A phenylalanine on one of the target's helices, with a tyrosine as its neighbor, formed an aromatic landmark in the site studied here. The target was a DUF4325 domain-containing protein from Prevotellaceae, possibly a single domain of it, and the binder was a three-helix miniprotein of 69 residues. All structures and effects on binding described here were computed, and none was measured in a laboratory.

Target sequence: MATIKINDHITLNQGITSEEGEPIYKLIVDSLSKNEDVTLDFKDVTFLTTAFLNVVIGTLYKDYTSEQLQSKLHVQNINDETAARIKKVTTNAKAFYENEAKFNEAVDSSIYGNM

Starting binder: SEELSAEDADEKLAAKALKELRKILREIKRNGKNSELEKKFKKLVRNMYIAGGFKDYEKEFEMLLKIVQ

In silico complex, binder last:
């Protein structure tokens, strides 16, 4: 079991940028690669952008299934707003990576269909 | 006093991403295929899709989202 304190990796108790989230993402992947449970502790965090949450959590859906993450990735000390933001990010990330090839093909069609 | 909300920060980031997407499309229309710009475009669309900030930019995202379905 690894516990990652989010507040140790951000400034002013706010998770805003992708750059702030990258070290946390790497720590999560390191623990998951060792088949260890990971707990994200959000104590004292005042707010979080979806950009930050996407890098930390959303990106995990690229290489891990929803079932793996539900079993191994845990969160603590979140309020209702943060829980809703995490749910939005995880729901959308799961949908994106399950359909990534179709998504990229549709984006290509959108780019060149307007030419 | 009121603090800047996370929702306000998300909306600002989404608006910035939309401006960049439009800039990339204009550049591709003017100069043709560019793999670096295509990568940037896809990364931004992915980030906006996952972020779910559609309320203020619904028309632009609705078109892209319906294509994925």

Each mutant was built on and compared with the parent, meaning the best design up to that point.

The first mutation was I50->L, in the binder's second helix. I50 nestled among the target's N54, V89, N92, A93 and F96, with a backbone hydrogen bond to N92. The predicted verdict: probably a much worse binder. The model could not place the mutant reliably. Leucine is the same size as isoleucine but branches farther from the backbone, so this pocket may be particular about shape.

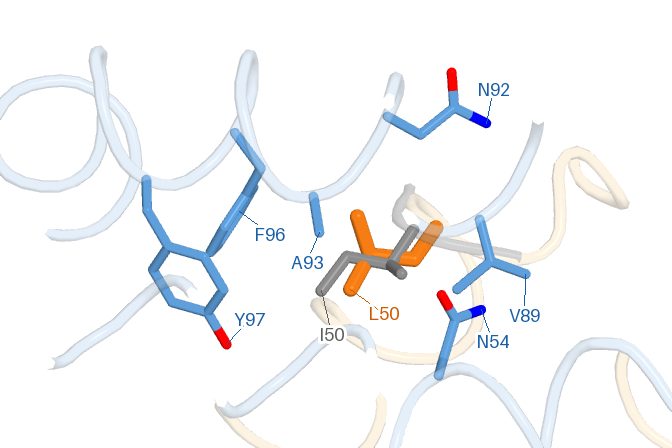
I50->L with the target's N54, V89, N92, A93, F96 and Y97, showing the old side chain in gray, the new one in orange and target residues in blue. These views use one predicted model apiece and draw its polar contacts as dashes; some don't hold up in repeat predictions, and the text doesn't count them.

N47->L replaced a second-helix side chain that hydrogen-bonded to the target's N54. Modelled with the target, this mutant seemed a far weaker binder. No trustworthy arrangement emerged. Leucine's side chain cannot form hydrogen bonds, which plausibly left N54 without a partner.

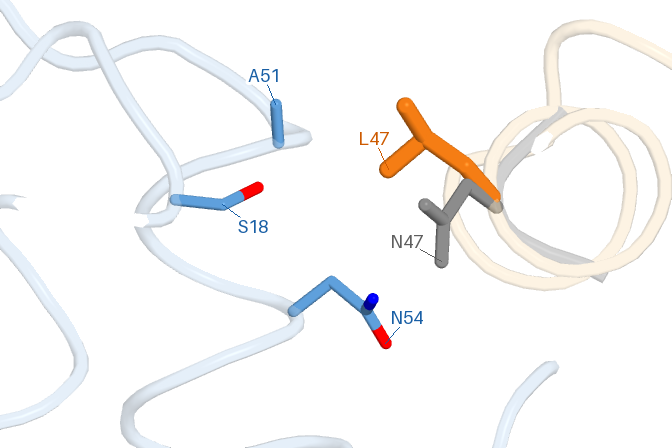
N47->L near the target's S18, A51 and N54.

L25->I and R46->M came together. L25, in the first helix, touched the target's I111, while R46, in the second, lay against its F96 and Y97. In simulations of the complex, the mutant was predicted to bind less favorably than the parent. Its position on the target was uncertain, and neither mutation could be singled out.

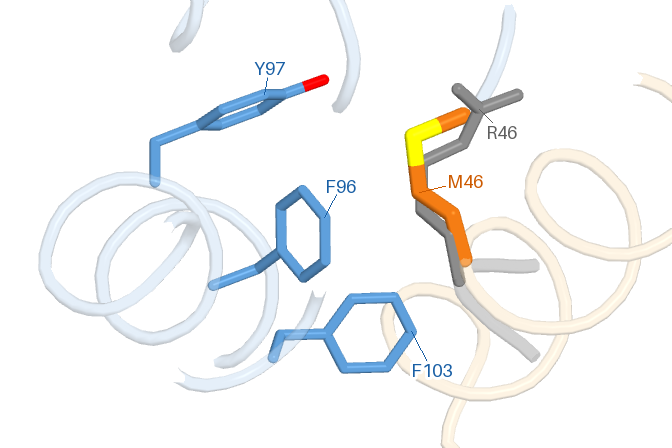
R46->M beside the target's F96, Y97 and F103.

I28->V shortened a first-helix residue resting on the target's I111 and Y112, and I50->R put a charge at the pocket by the target's V89 and F96. The prediction: probably a far poorer binder. The model found no convincing way to seat it. Burying a long, charged arginine would be costly, although the valine may have contributed.

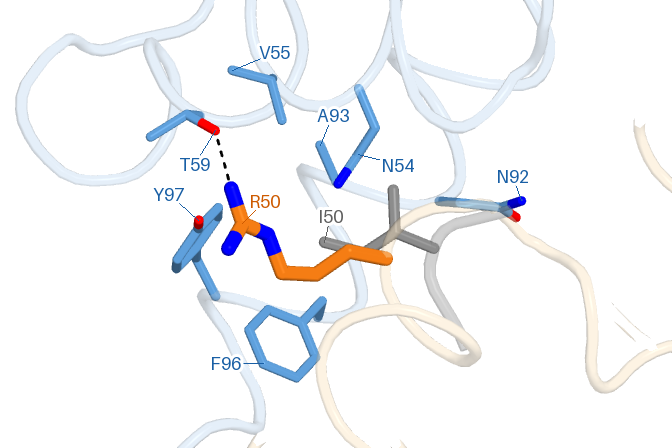
I50->R among the target's N54, V55, T59, N92, A93, F96 and Y97.

F41->Y was paired with N47->D, both in the second helix. F41 contacted the target's V107 and I111, and N47 made the hydrogen bond to its N54. The modelled mutant appeared to be a stronger binder and became the parent. Y41 and D47 preserved those contacts. Elsewhere, binder I50 reached the target's Y97, binder I67 reached its K102, and binder A51 gained a backbone hydrogen bond to its T50. These conservative changes may have let the helix settle more closely, but the credit could not be divided.

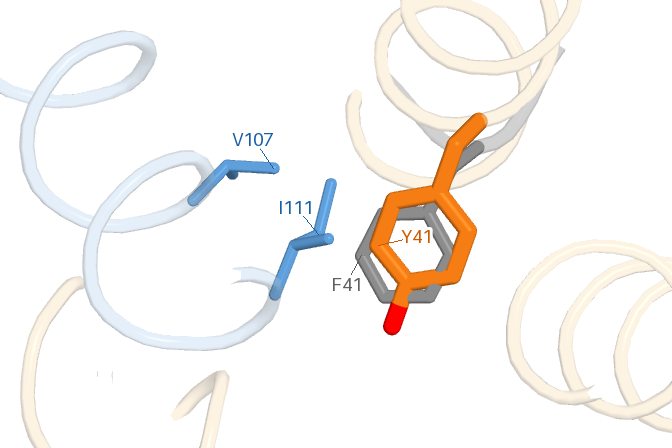
F41->Y next to the target's V107 and I111.

R46->L put a branched hydrophobic residue where arginine had lain against the target's F96 and Y97. From simulations, the mutant was expected to bind much less favorably than the parent. No dependable complex was obtained, so there were no contacts to explain the loss.

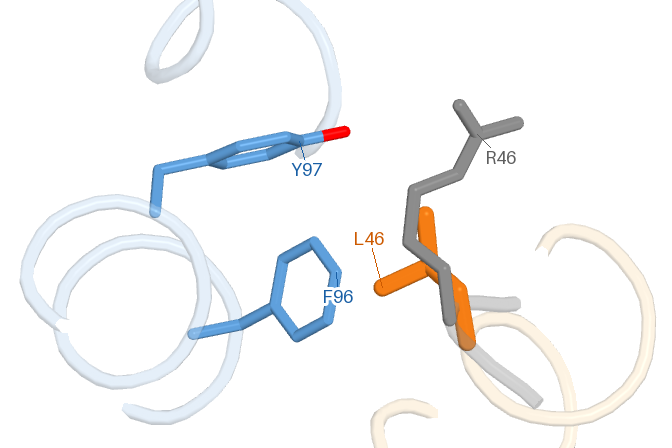
R46->L with the target's F96 and Y97.

The next mutant combined Y49->N and L64->K. In the second helix, Y49 leaned on the target's N92, F96 and F103 and made a backbone hydrogen bond to N92. In the third, L64 covered the target's A106 and V107. The computed outcome: probably a much worse binder. N49 only grazed the target's N92, and K64 only brushed its S110. Trading a ring and a hydrophobic side chain for polar ones likely left that nonpolar surface poorly covered.

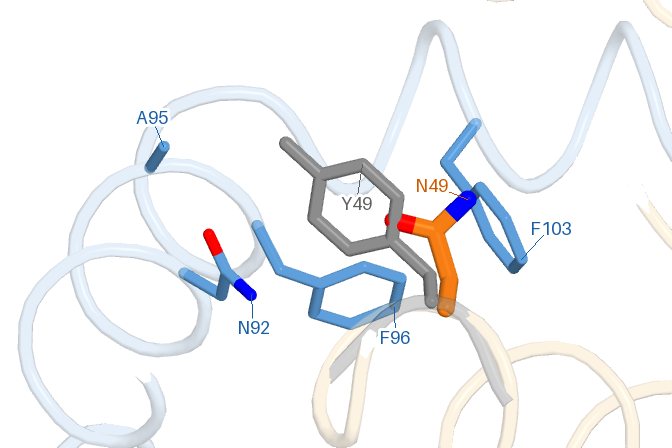
Y49->N facing the target's N92, A95, F96 and F103.

R46->A trimmed the arginine beside the target's F96 and Y97 to a methyl group. In the modelled complex it seemed no different as a binder, and the parent kept R46. A46 still touched F96 but not Y97. The charge thus appeared dispensable, and leucine's earlier penalty may have reflected an awkward shape.

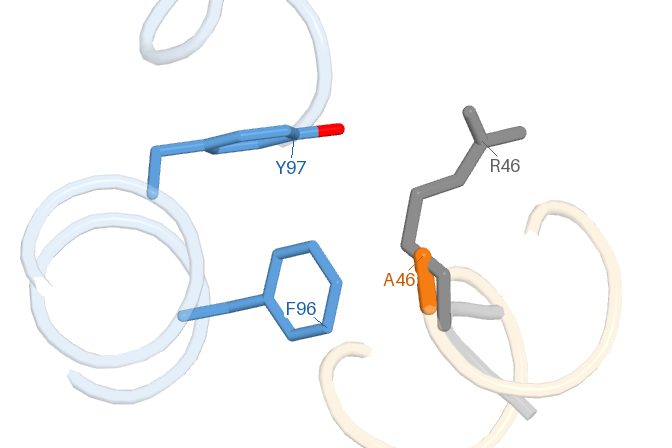
R46->A with the target's F96 and Y97.

I28->V returned, now with L64->A. I28 had rested on the target's I111 and Y112, and L64 on its A106 and V107. In complex with the target, the mutant was predicted to bind less favorably than the parent. V28 kept its partners and added the target's M115, whereas A64 gave up its own and touched the target's F103. Lost bulk at position 64 was a plausible cause, though it was not tested alone.

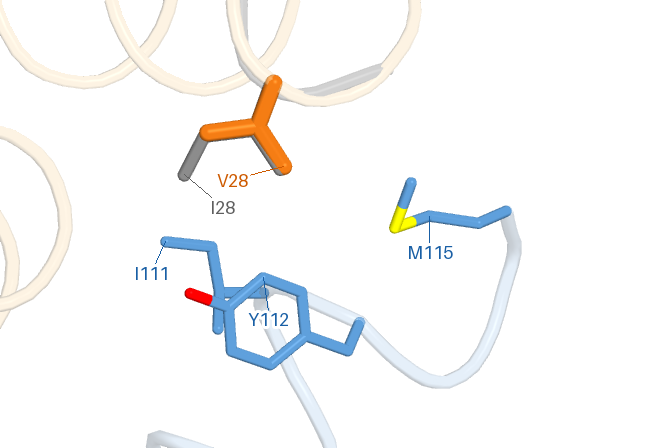
I28->V near the target's I111, Y112 and M115.

E2->K reversed a charge in the binder's opening loop, which had no lasting contact with the target. It came with V68->L in the third helix, where valine met the target's A95 and F103. The prediction: probably a better binder, and this mutant became the parent. K2 stayed clear of the target, and L68 lay on its F96 and F103, while binder Y49 and I67 lost touch with F103. Leucine's longer reach may have suited the aromatic patch, but an effect of the charge reversal could not be excluded.

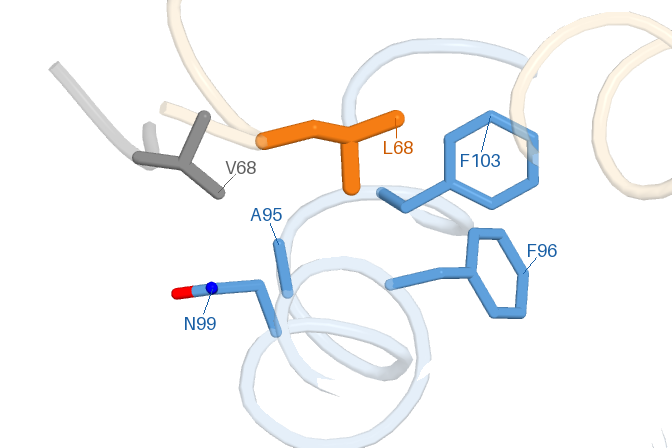
V68->L among the target's A95, F96, N99 and F103.

I67->A shrank a third-helix residue that touched the target's K102 and A106. Modelled in the complex, it seemed about equal to the parent and was not retained. A67 stayed against K102 and gained a backbone hydrogen bond to it, which may have offset the lost bulk.

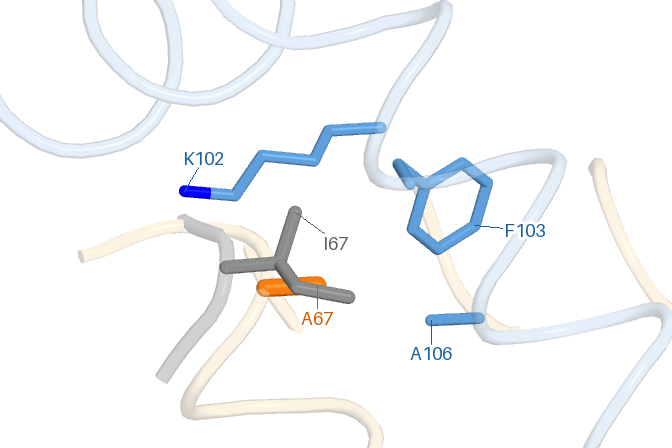
I67->A beside the target's K102, F103 and A106.

Y49->I was combined with L65->E. Y49 lay on the target's N92 and F96 and hydrogen-bonded to N92 through the backbone, while L65, in the third helix, had no persistent target contact. Simulations predicted that the mutant would bind far less favorably than the parent. I49 touched only the target's F103, and E65 made no steady contact. Losing the ring probably hurt, and the glutamate might also have unsettled the binder's own fold.

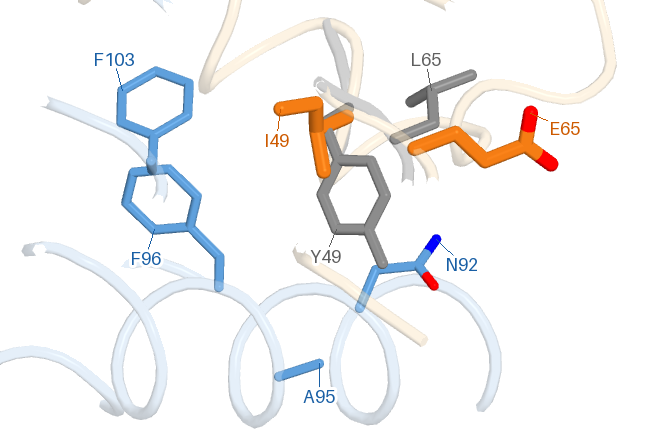
The Y49->I, L65->E mutant, with the target's N92, A95, F96 and F103.

K12->I altered a first-helix residue with no regular partner on the target. The computed result: probably a neutral change, so the parent stood. Isoleucine found no partner either, as might be expected away from the interface.

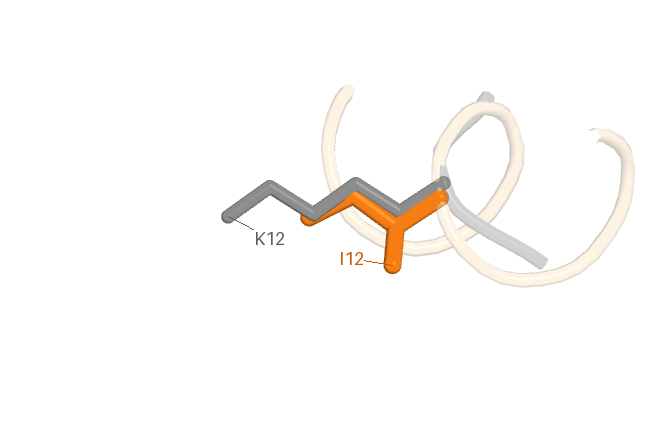
K12->I, with no target residue near enough to be drawn.

D10->E was then paired with Y49->I. D10, in the first helix, sat against the target's T49 and T50, hydrogen-bonded to both the backbone and side chain of T50, and formed a salt bridge with the target's R85. Y49 held the target's N92 and F96. The modelled mutant seemed a weaker binder. E10 kept the salt bridge and the bond to the backbone, but not the one to the side chain. I49 again left N92 and F96 for F103, making it the likelier culprit.

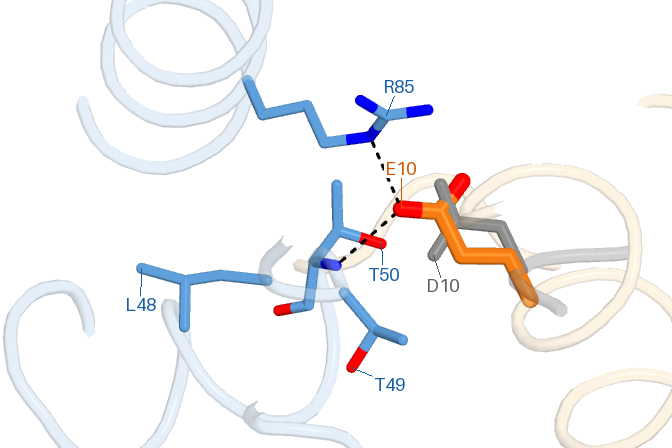
D10->E with the target's L48, T49, T50 and R85.

L25->F enlarged the binder residue on the target's I111, and D47->E lengthened the one hydrogen-bonded to its N54. In simulations, the double mutant was predicted to bind much less favorably than the parent. F25 still met I111, but E47 scarcely reached N54, and binder I50 lost the target's Y97. Glutamate may have been too long for the hydrogen bond, although crowding by the new ring remained possible.

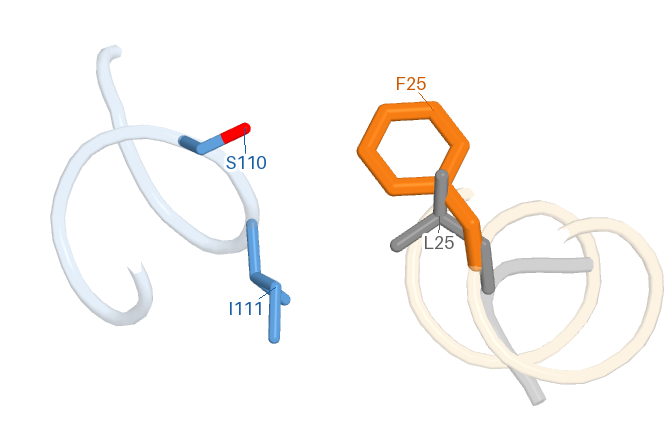
L25->F next to the target's S110 and I111.

D10->E was next made alone, at the aspartate that engaged the target's T49, T50 and R85. The predicted verdict: probably a better binder, and it became the parent. E10 retained the R85 salt bridge and the hydrogen bond to the T50 backbone, and binder E7 formed its own salt bridge with R85. Binder A9 and L13 lost contact with the target's F47 and T49, respectively. The extra methylene may have shifted the helix enough for both glutamates to reach the arginine. This result also pinned the earlier D10->E, Y49->I setback on the isoleucine.

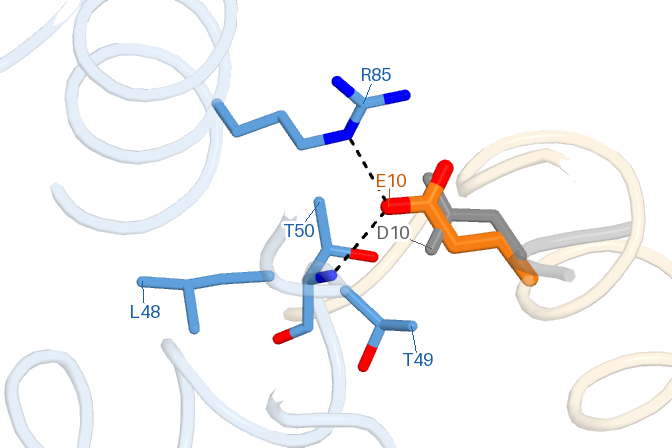
D10->E beside the target's L48, T49, T50 and R85.

L13->A accompanied Y49->I. L13, in the first helix, only skimmed the target's I16, T49 and A51, while Y49 rested on its N92 and F96. Modelled with the target, the mutant seemed a far weaker binder. A13 just brushed the target's A51, I49 moved to its F103, and binder E7 lost its salt bridge. The missing tyrosine probably mattered again, and the alanine may have added to the loss.

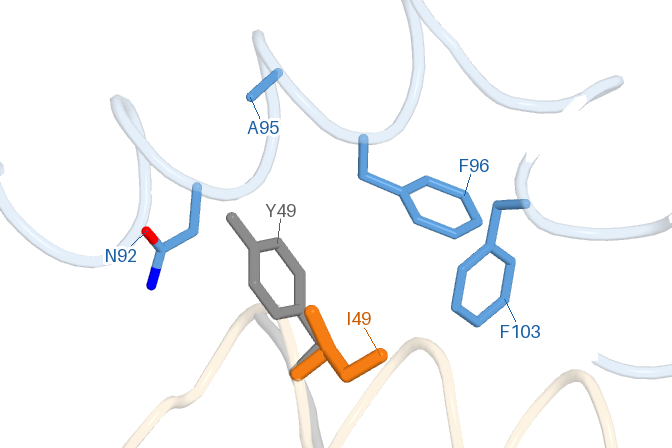
Y49->I facing the target's N92, A95, F96 and F103.

The best design overall carried E2->K, D10->E, F41->Y, N47->D and V68->L. It was predicted to bind far better than the starting design, with a confidently modelled interface.

Final binder: SKELSAEDAEEKLAAKALKELRKILREIKRNGKNSELEKKYKKLVRDMYIAGGFKDYEKEFEMLLKILQ

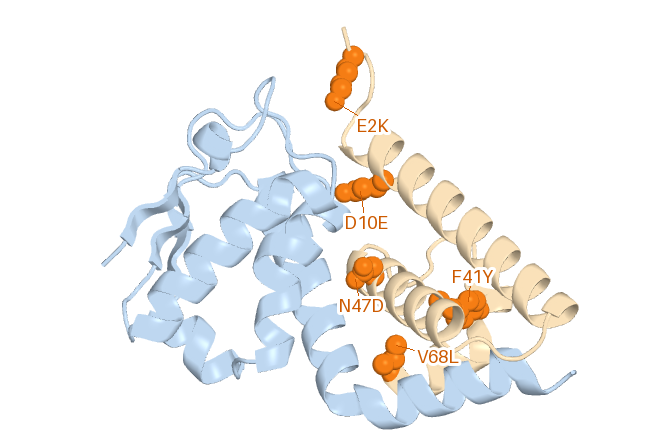
The final complex, with the target in pale blue, the binder in pale orange and side chains that differ from the start as orange spheres.

The predictions favored a binder anchored by its second helix. That meant isoleucine at position 50 for the pocket around the target's V89, A93 and F96, tyrosine at 49 against its N92 and F96, and a short hydrogen-bonding residue such as aspartate at 47 for its N54. At one end, glutamates at binder positions 7 and 10 suited the target's R85, with E10 also bonding to the T50 backbone. At the other, the target's F103, A106, V107, I111 and Y112 were best covered by largely hydrophobic residues: the binder's L25, I28, Y41, L64 and L68. Binder positions 12, 46 and 67 each tolerated a substitution. The predictions argued against leucine at 46, 47 or 50 and against losing the ring at 49. Less certainly, since these came only in pairs, they disfavored arginine at 50, glutamate at 47, and a small or charged residue at 64.